# Shaping a nanobody against UPF0102 protein DBX62_10245

The target is DBX62_10245, a bacterial protein of the UPF0102 family. Its site combines one face of a helix, nearby strands and loops, and the tail of the chain.

Target sequence: MNNIERGKRGEYAALEYLLKQGYVYRDRNFRAAKCEIDLIVMDGDTLVFVEVKARHGSEYGTGREAVTAAKQRNIIKAAQIYAVNTGLIDNFIRFDVIEVDLDTLQVEHIIDAFRLN

Starting nanobody: EVQLLESGGGEVQPGGSLRLSCAASGFTFSSYFMSWYRQAPGKQREWVSVISRFGRTKYAESVKGRFTISRDNAKNTLYLQMSSLRAEDTAVYYCAKGTRFMSVGGADYWGQGTLVTVKP

Structure prediction before any mutation:
Amino acid sequence: MNNIERGKRGEYAALEYLLKQGYVYRDRNFRAAKCEIDLIVMDGDTLVFVEVKARHGSEYGTGREAVTAAKQRNIIKAAQIYAVNTGLIDNFIRFDVIEVDLDTLQVEHIIDAFRLN
Amino acid sequence: EVQLLESGGGEVQPGGSLRLSCAASGFTFSSYFMSWYRQAPGKQREWVSVISRFGRTKYAESVKGRFTISRDNAKNTLYLQMSSLRAEDTAVYYCAKGTRFMSVGGADYWGQGTLVTVKP
Repeated sequence: MNNIERGKRGEYAALEYLLKQGYVYRDRNFRAAKCEIDLIVMDGDTLVFVEVKARHGSEYGTGREAVTAAKQRNIIKAAQIYAVNTGLIDNFIRFDVIEVDLDTLQVEHIIDAFRLN
Repeated sequence: EVQLLESGGGEVQPGGSLRLSCAASGFTFSSYFMSWYRQAPGKQREWVSVISRFGRTKYAESVKGRFTISRDNAKNTLYLQMSSLRAEDTAVYYCAKGTRFMSVGGADYWGQGTLVTVKP
């Protein structure tokens, strides 16, 4: 399975997980600020931007650095652009990470994984 | 020039109440998310609460149900109503000017702070 196919399987598994948890789908693969936000969902009236990491079990990290500081800044910029474009400028936002094991399809959801501080 | 002036701090018994105020000037107050932070002696500054431009609110878990943030855009004033105060609420409380569009964390400007002491 190539990296594109791994990414798409991971994103599908993450979205299925989020829908089962009661999140509401908004968008996916949103591109802005030279980055791509994998999934955008609602948790109540909170807008949640999700980074999906998909790996086979032998590649699965041990809870390490999921998103670099540079990528975090770009995701935050892209989230602001999304909010302006969609008129969701008064909502609270959250940035989550979902790790998917492609061999077992187990999901780890790291809620509120980073903030602009 | 942005100015944020906190007031209303003081000493209080456990279980007591205080209302903090923050007078804001030098910017269009109604266009920004506004926040309260606090810093206890020897600790890092921590977020307490945020209010959106149109009145949506969010609270740190440690204060949820006891503190109420509010704003009066006509008076350019941010408030924090604190009730059921505990010793661990002792801190310098800071008013903070947030961002224009979303609460993404961080603050552009800070006030000088007002001290809240909850007696043991």

All structures and binding outcomes here come from computation, with nothing measured. Numbering is sequential along each chain and follows no antibody scheme.

At the start, the binder's CDR1 and CDR2 loops surround target Asp90 and Phe92, while CDR3 reaches the target's helix, Ile93 and Leu116. Every swap is in the binder, and each variant is compared with the working design, the best so far.

## p.Met102Gly

What happens when this CDR3 side chain is removed?

Predicted affinity is higher, and the swap is kept. Methionine rested against target Gln80, Ala83 and Ile93, whereas glycine forms a backbone-to-backbone hydrogen bond with Ile93. That pairing may outweigh the lost packing and the loss of binder Arg53's salt bridge to target Asp90.

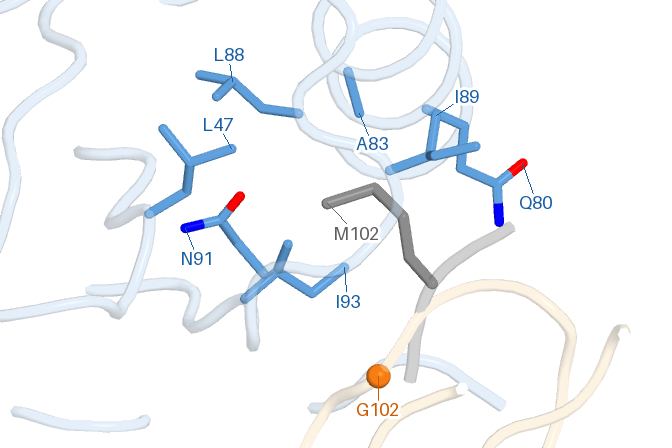
The p.Met102Gly swap, old side chain gray and new residue orange, with target residues including Gln80, Ala83 and Ile93 in blue. In every panel, a dashed line is a polar contact in that particular model; the text goes by what most predictions agree on, which may be fewer bonds.

## p.Phe54Leu + p.Phe101Trp + p.Gly105Arg

How does a smaller CDR2 residue fare alongside two larger ones in CDR3?

This variant outperforms the working design in silico and replaces it. Trp101 gives up target Val84 but adds Ala79, Ile93 and Leu116, plausibly filling that hydrophobic patch better. Leu54 preserves the contacts with target Asp90, Arg53 regains its salt bridge, and Arg105 sits near the like-charged target Arg115. No swap can be credited alone.

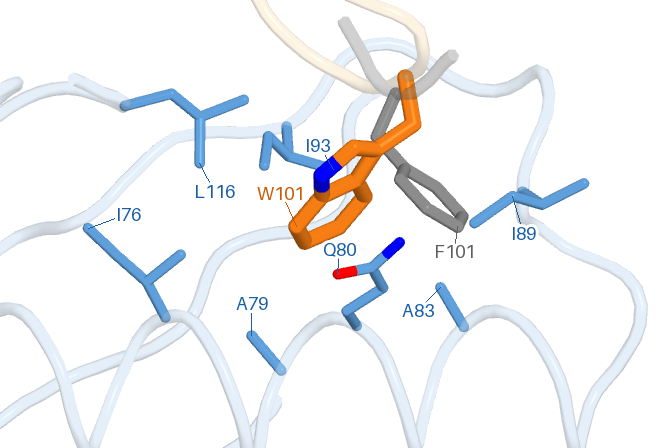
The p.Phe101Trp swap among target Ala79, Gln80, Ile93 and Leu116.

## p.Ser103Gly + p.Gly106Asp

What if CDR3 trades serine for glycine, and glycine for aspartate?

The result is a predicted gain, and both swaps carry forward. Position 103 still only grazes the target. Gly106 had no stable partner, but Asp106 lies against target Leu116 and Asn117 and hydrogen-bonds to their backbone, making it the likelier contributor.

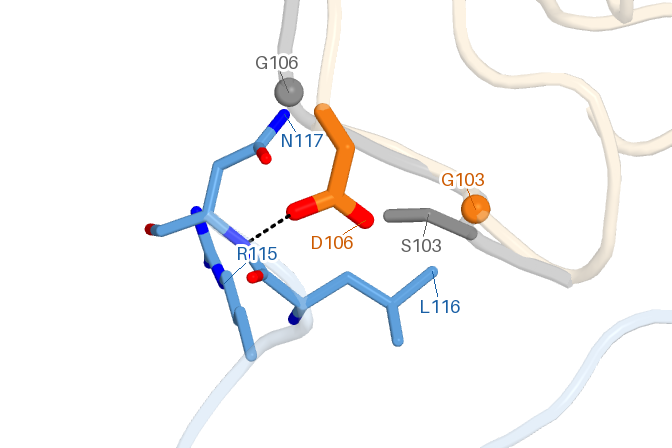
The p.Ser103Gly + p.Gly106Asp swaps beside target Arg115, Leu116 and Asn117.

## p.Leu54Lys + p.Gly102Phe

Does the interface suit a lysine at 54 and a ring at 102?

The pair underperforms in silico and is dropped. Lys54 contacts target Asp90 as leucine did, and Phe102 keeps the backbone bond to target Ile93 while touching Phe92. However, binder Trp101 loses target Ala79 and Leu116, suggesting that the new ring disturbs its neighbour.

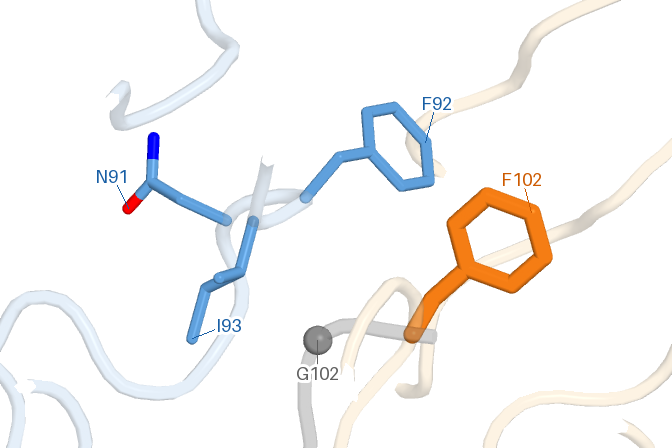
The p.Gly102Phe swap near target Asn91, Phe92 and Ile93.

## p.Val50Tyr + p.Ser52Arg

What do larger side chains do opposite target Phe92?

By the model, this variant is far less likely to bind, so the working design stands. Val50 and Ser52 both touched target Phe92, and serine hydrogen-bonded to Asp90. The variant cannot be placed reliably on the target, so crowding is only a guess.

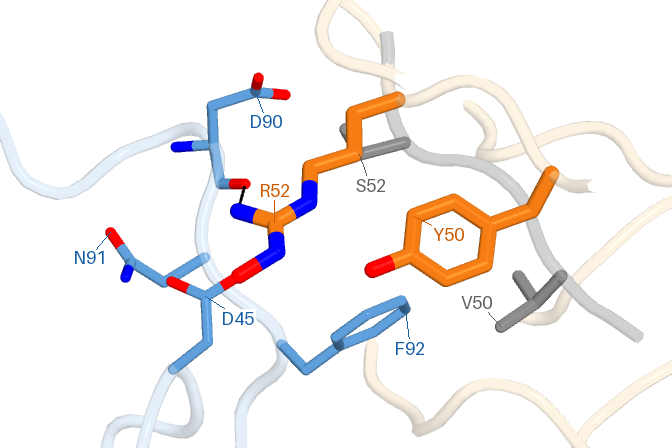
The p.Val50Tyr + p.Ser52Arg swaps with target Asp45, Asp90 and Phe92.

## p.Arg53Leu + p.Thr99Leu + p.Trp101Phe

What comes of two leucines and a smaller aromatic ring?

They bring a predicted loss and are set aside. Leu53 retains the backbone bond to target Asp90, and Leu99 still meets target Leu116. Phe101 no longer reaches target Ile89, and binder Asp106 loses a bond to target Asn117's backbone. Either loss could contribute.

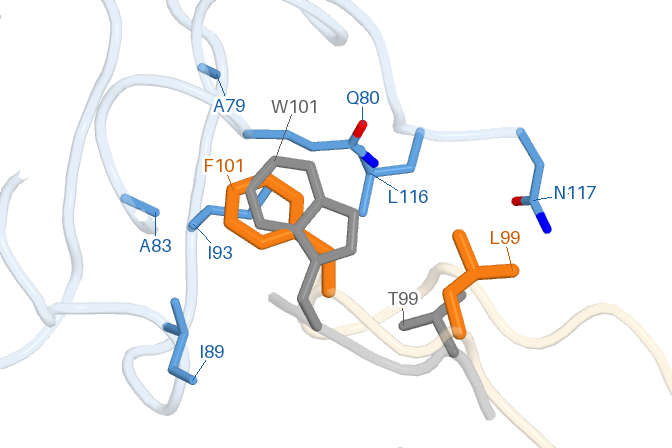
The p.Thr99Leu + p.Trp101Phe swaps with target Ile89, Ile93 and Leu116.

## p.Phe33Tyr + p.Ser52Gly

What if position 33 gains a hydroxyl while 52 loses its side chain?

Predicted affinity is much lower, and neither swap stays. Tyr33 bonds to target Asp90's backbone, but the hydrogen bonds to Asp90 from Ser52 and the backbones of binder Arg53 and Leu54 disappear. Disrupting that network is a likely cause.

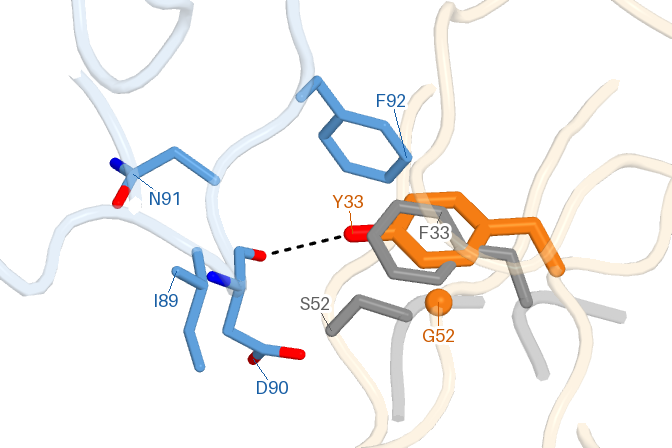
The p.Phe33Tyr + p.Ser52Gly swaps around target Asp90 and Phe92.

## p.Arg56His + p.Thr57Tyr

How do two adjacent rings in CDR2 perform?

They underperform by a wide margin in silico and are discarded. Arg56 formed salt bridges with target Asp45 and Asp90 and lay against Asn91 and Phe92. The shorter, mostly neutral histidine offers only a hydrogen bond to Asp90. Position 57 hardly meets the target either way, so losing arginine probably matters more.

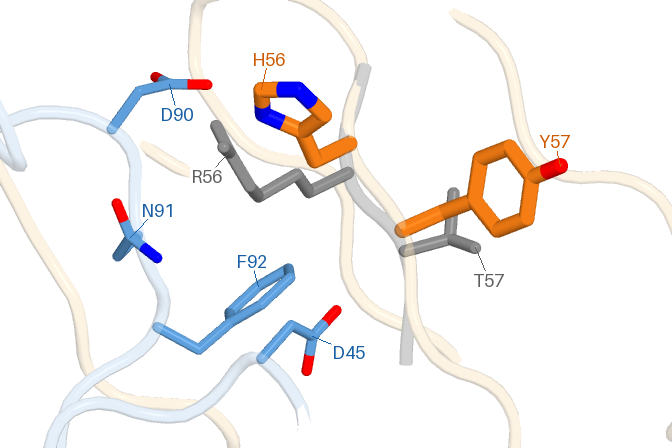
The p.Arg56His + p.Thr57Tyr swaps with target Asp45, Asp90 and Phe92.

## p.Thr57Val + p.Thr99Phe

What happens when two threonines become hydrophobic?

The variant is more likely to bind, by the model, and becomes the working design. Val57 remains peripheral, while Phe99 extends threonine's contact with target Leu116 to Asn117. Among other shifts, binder Ala107 takes over Asp106's backbone bond to Asn117, and binder Lys58 trades target Thr46 for a salt bridge with Asp45. Fuller coverage of the tail may explain the gain.

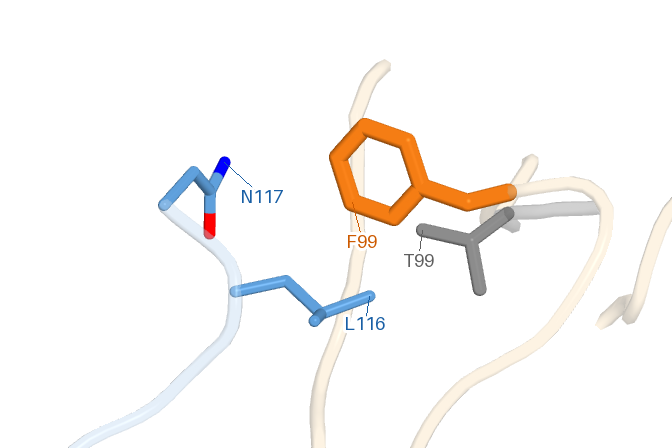
The p.Thr99Phe swap beside target Leu116 and Asn117.

## p.Phe33Met + p.Trp101Leu + p.Gly102Phe

What if the CDR3 ring moves from 101 to 102, with methionine at 33?

A large predicted loss follows, leaving the working design unchanged. Of tryptophan's broad target patch, Leu101 retains only Ile89. Phe102 covers much of the remainder but loses the backbone bond to target Ile93, and Met33 loses target Asp90. Covering similar surface apparently does not make up for these changes.

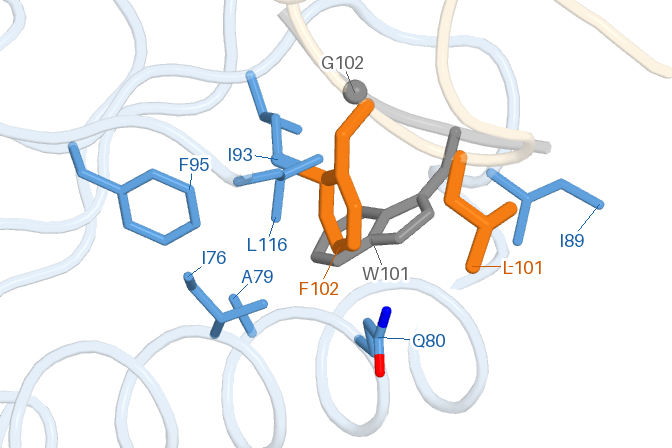
The p.Trp101Leu + p.Gly102Phe swaps among target Ile76, Ile89, Ile93 and Leu116.

## p.Ser52Ala

What does removing only the serine hydroxyl do?

Predicted affinity is lower, so serine stays. Alanine still touches target Phe92 but cannot make the side-chain hydrogen bond to Asp90, and binder Arg56 loses its salt bridge there too. This single swap suggests that the hydroxyl helps organise the contacts around Asp90.

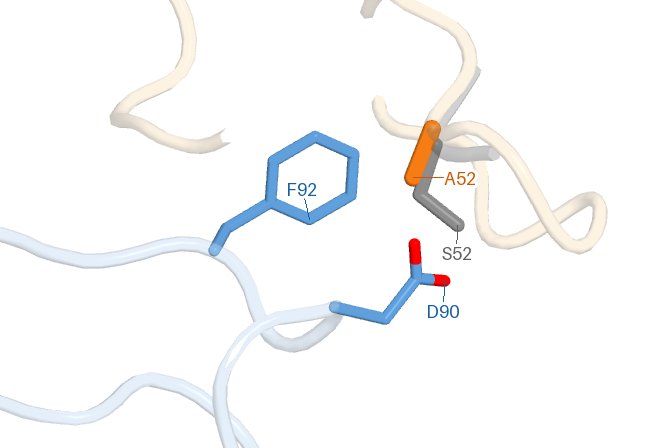
The p.Ser52Ala swap with target Asp90 and Phe92.

## p.Gly103Pro + p.Asp106Gly

How does CDR3 respond to stiffening at 103 and loosening at 106?

The variant underperforms in silico and is not kept. Pro103 gains packing against target Ile93 and Leu116, but Gly106 makes no lasting contact and binder Ala107 loses its bond to target Asn117. Releasing the tail seems to cost more than the packing returns.

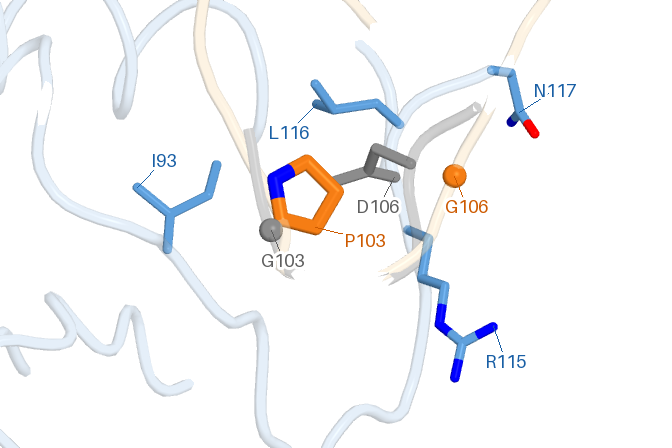
The p.Gly103Pro + p.Asp106Gly swaps near target Ile93, Leu116 and Asn117.

## p.Ser52Tyr

Can a hydroxyl on an aromatic ring serve at 52?

The model finds this variant far less likely to bind, and it is dropped. Serine contacted target Asp90 and Phe92, but tyrosine yields no trustworthy binding arrangement. Together with the earlier arginine variant, this suggests that space here is tight.

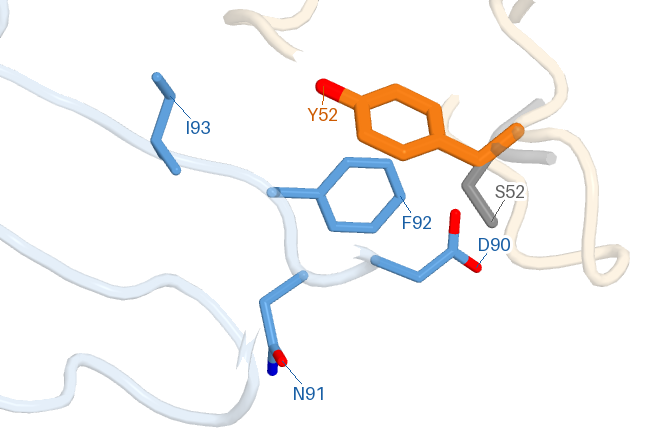
The p.Ser52Tyr swap with target Asp90, Asn91 and Phe92.

## p.Trp101Phe + p.Gly103Ala

What about a smaller ring at 101 and a methyl group at 103?

The predicted loss is large, and neither swap is retained. Phe101 exchanges target Ile76 for Ala83, and Ala103 touches target Ile93. Binder Ser52 loses target Phe92, while binder Arg56 loses a bond to target Asn91. These modest shifts do not readily explain so large a drop.

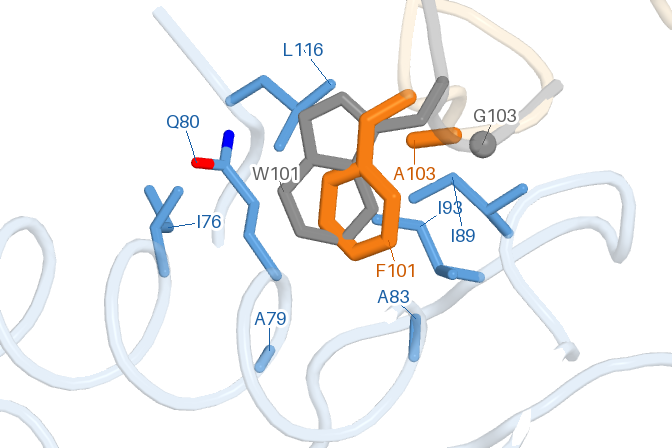
The p.Trp101Phe + p.Gly103Ala swaps among target Ile76, Ala83 and Ile93.

## p.Lys58Arg

Does it matter which positive residue occupies 58?

Predicted affinity is about the same, so lysine remains. Both residues form a salt bridge with target Asp45 and rest on Phe92. Arginine's extra hydrogen bond to target Thr46 brings no evident benefit.

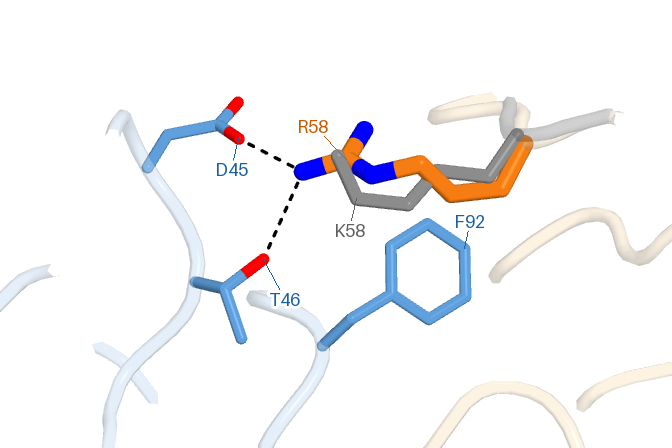
The p.Lys58Arg swap beside target Asp45, Thr46 and Phe92.

## p.Arg53Lys + p.Gly103Ala

How do two conservative swaps fare together?

They underperform in silico and are left out. Lys53 keeps the backbone bond to target Asp90, and Ala103 only brushes target Ile93. Binder Arg56 loses its hydrogen bond to target Asn91, but the contacts offer no firm explanation.

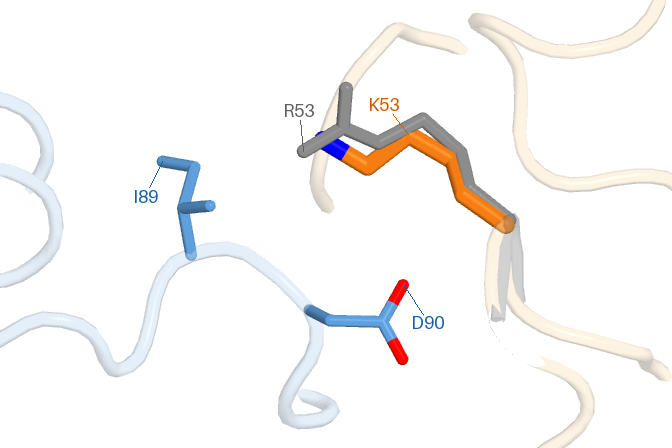
The p.Arg53Lys swap near target Ile89 and Asp90.

## What does this target want from a binder?

The best design carries p.Phe54Leu + p.Thr57Val + p.Thr99Phe + p.Phe101Trp + p.Met102Gly + p.Ser103Gly + p.Gly105Arg + p.Gly106Asp. It far outperforms the start in silico, with a confidently modelled interface.

Final sequence: EVQLLESGGGEVQPGGSLRLSCAASGFTFSSYFMSWYRQAPGKQREWVSVISRLGRVKYAESVKGRFTISRDNAKNTLYLQMSSLRAEDTAVYYCAKGFRWGGVRDADYWGQGTLVTVKP

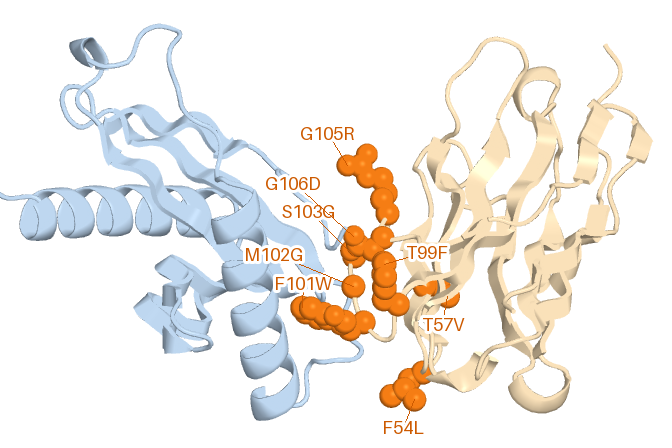
The whole final complex, with the target pale blue, the binder pale orange and side chains that differ from the start as orange spheres.

Around target Asp90 and Phe92, the predictions favor a small hydrogen-bonding serine at binder position 52, with Phe33 and Val50 providing packing and the backbone at 53 and 54 adding hydrogen bonds. They also favor long positive side chains: Arg56 spans target Asp45 and Asp90, and either lysine or arginine serves at 58.

In CDR3, the favored arrangement puts Trp101 across the hydrophobic patch, pairs Gly102's backbone with target Ile93, keeps glycine at 103, and holds the target's tail with Phe99 and Asp106. Apart from Gly102, these preferences rest on combined swaps and are less certain.

The predictions argue against adding bulk or removing the hydroxyl at 52. More tentatively, they disfavor losing the charge at 56, shrinking 101, enlarging 102 or 103, and giving up the bonds to the tail.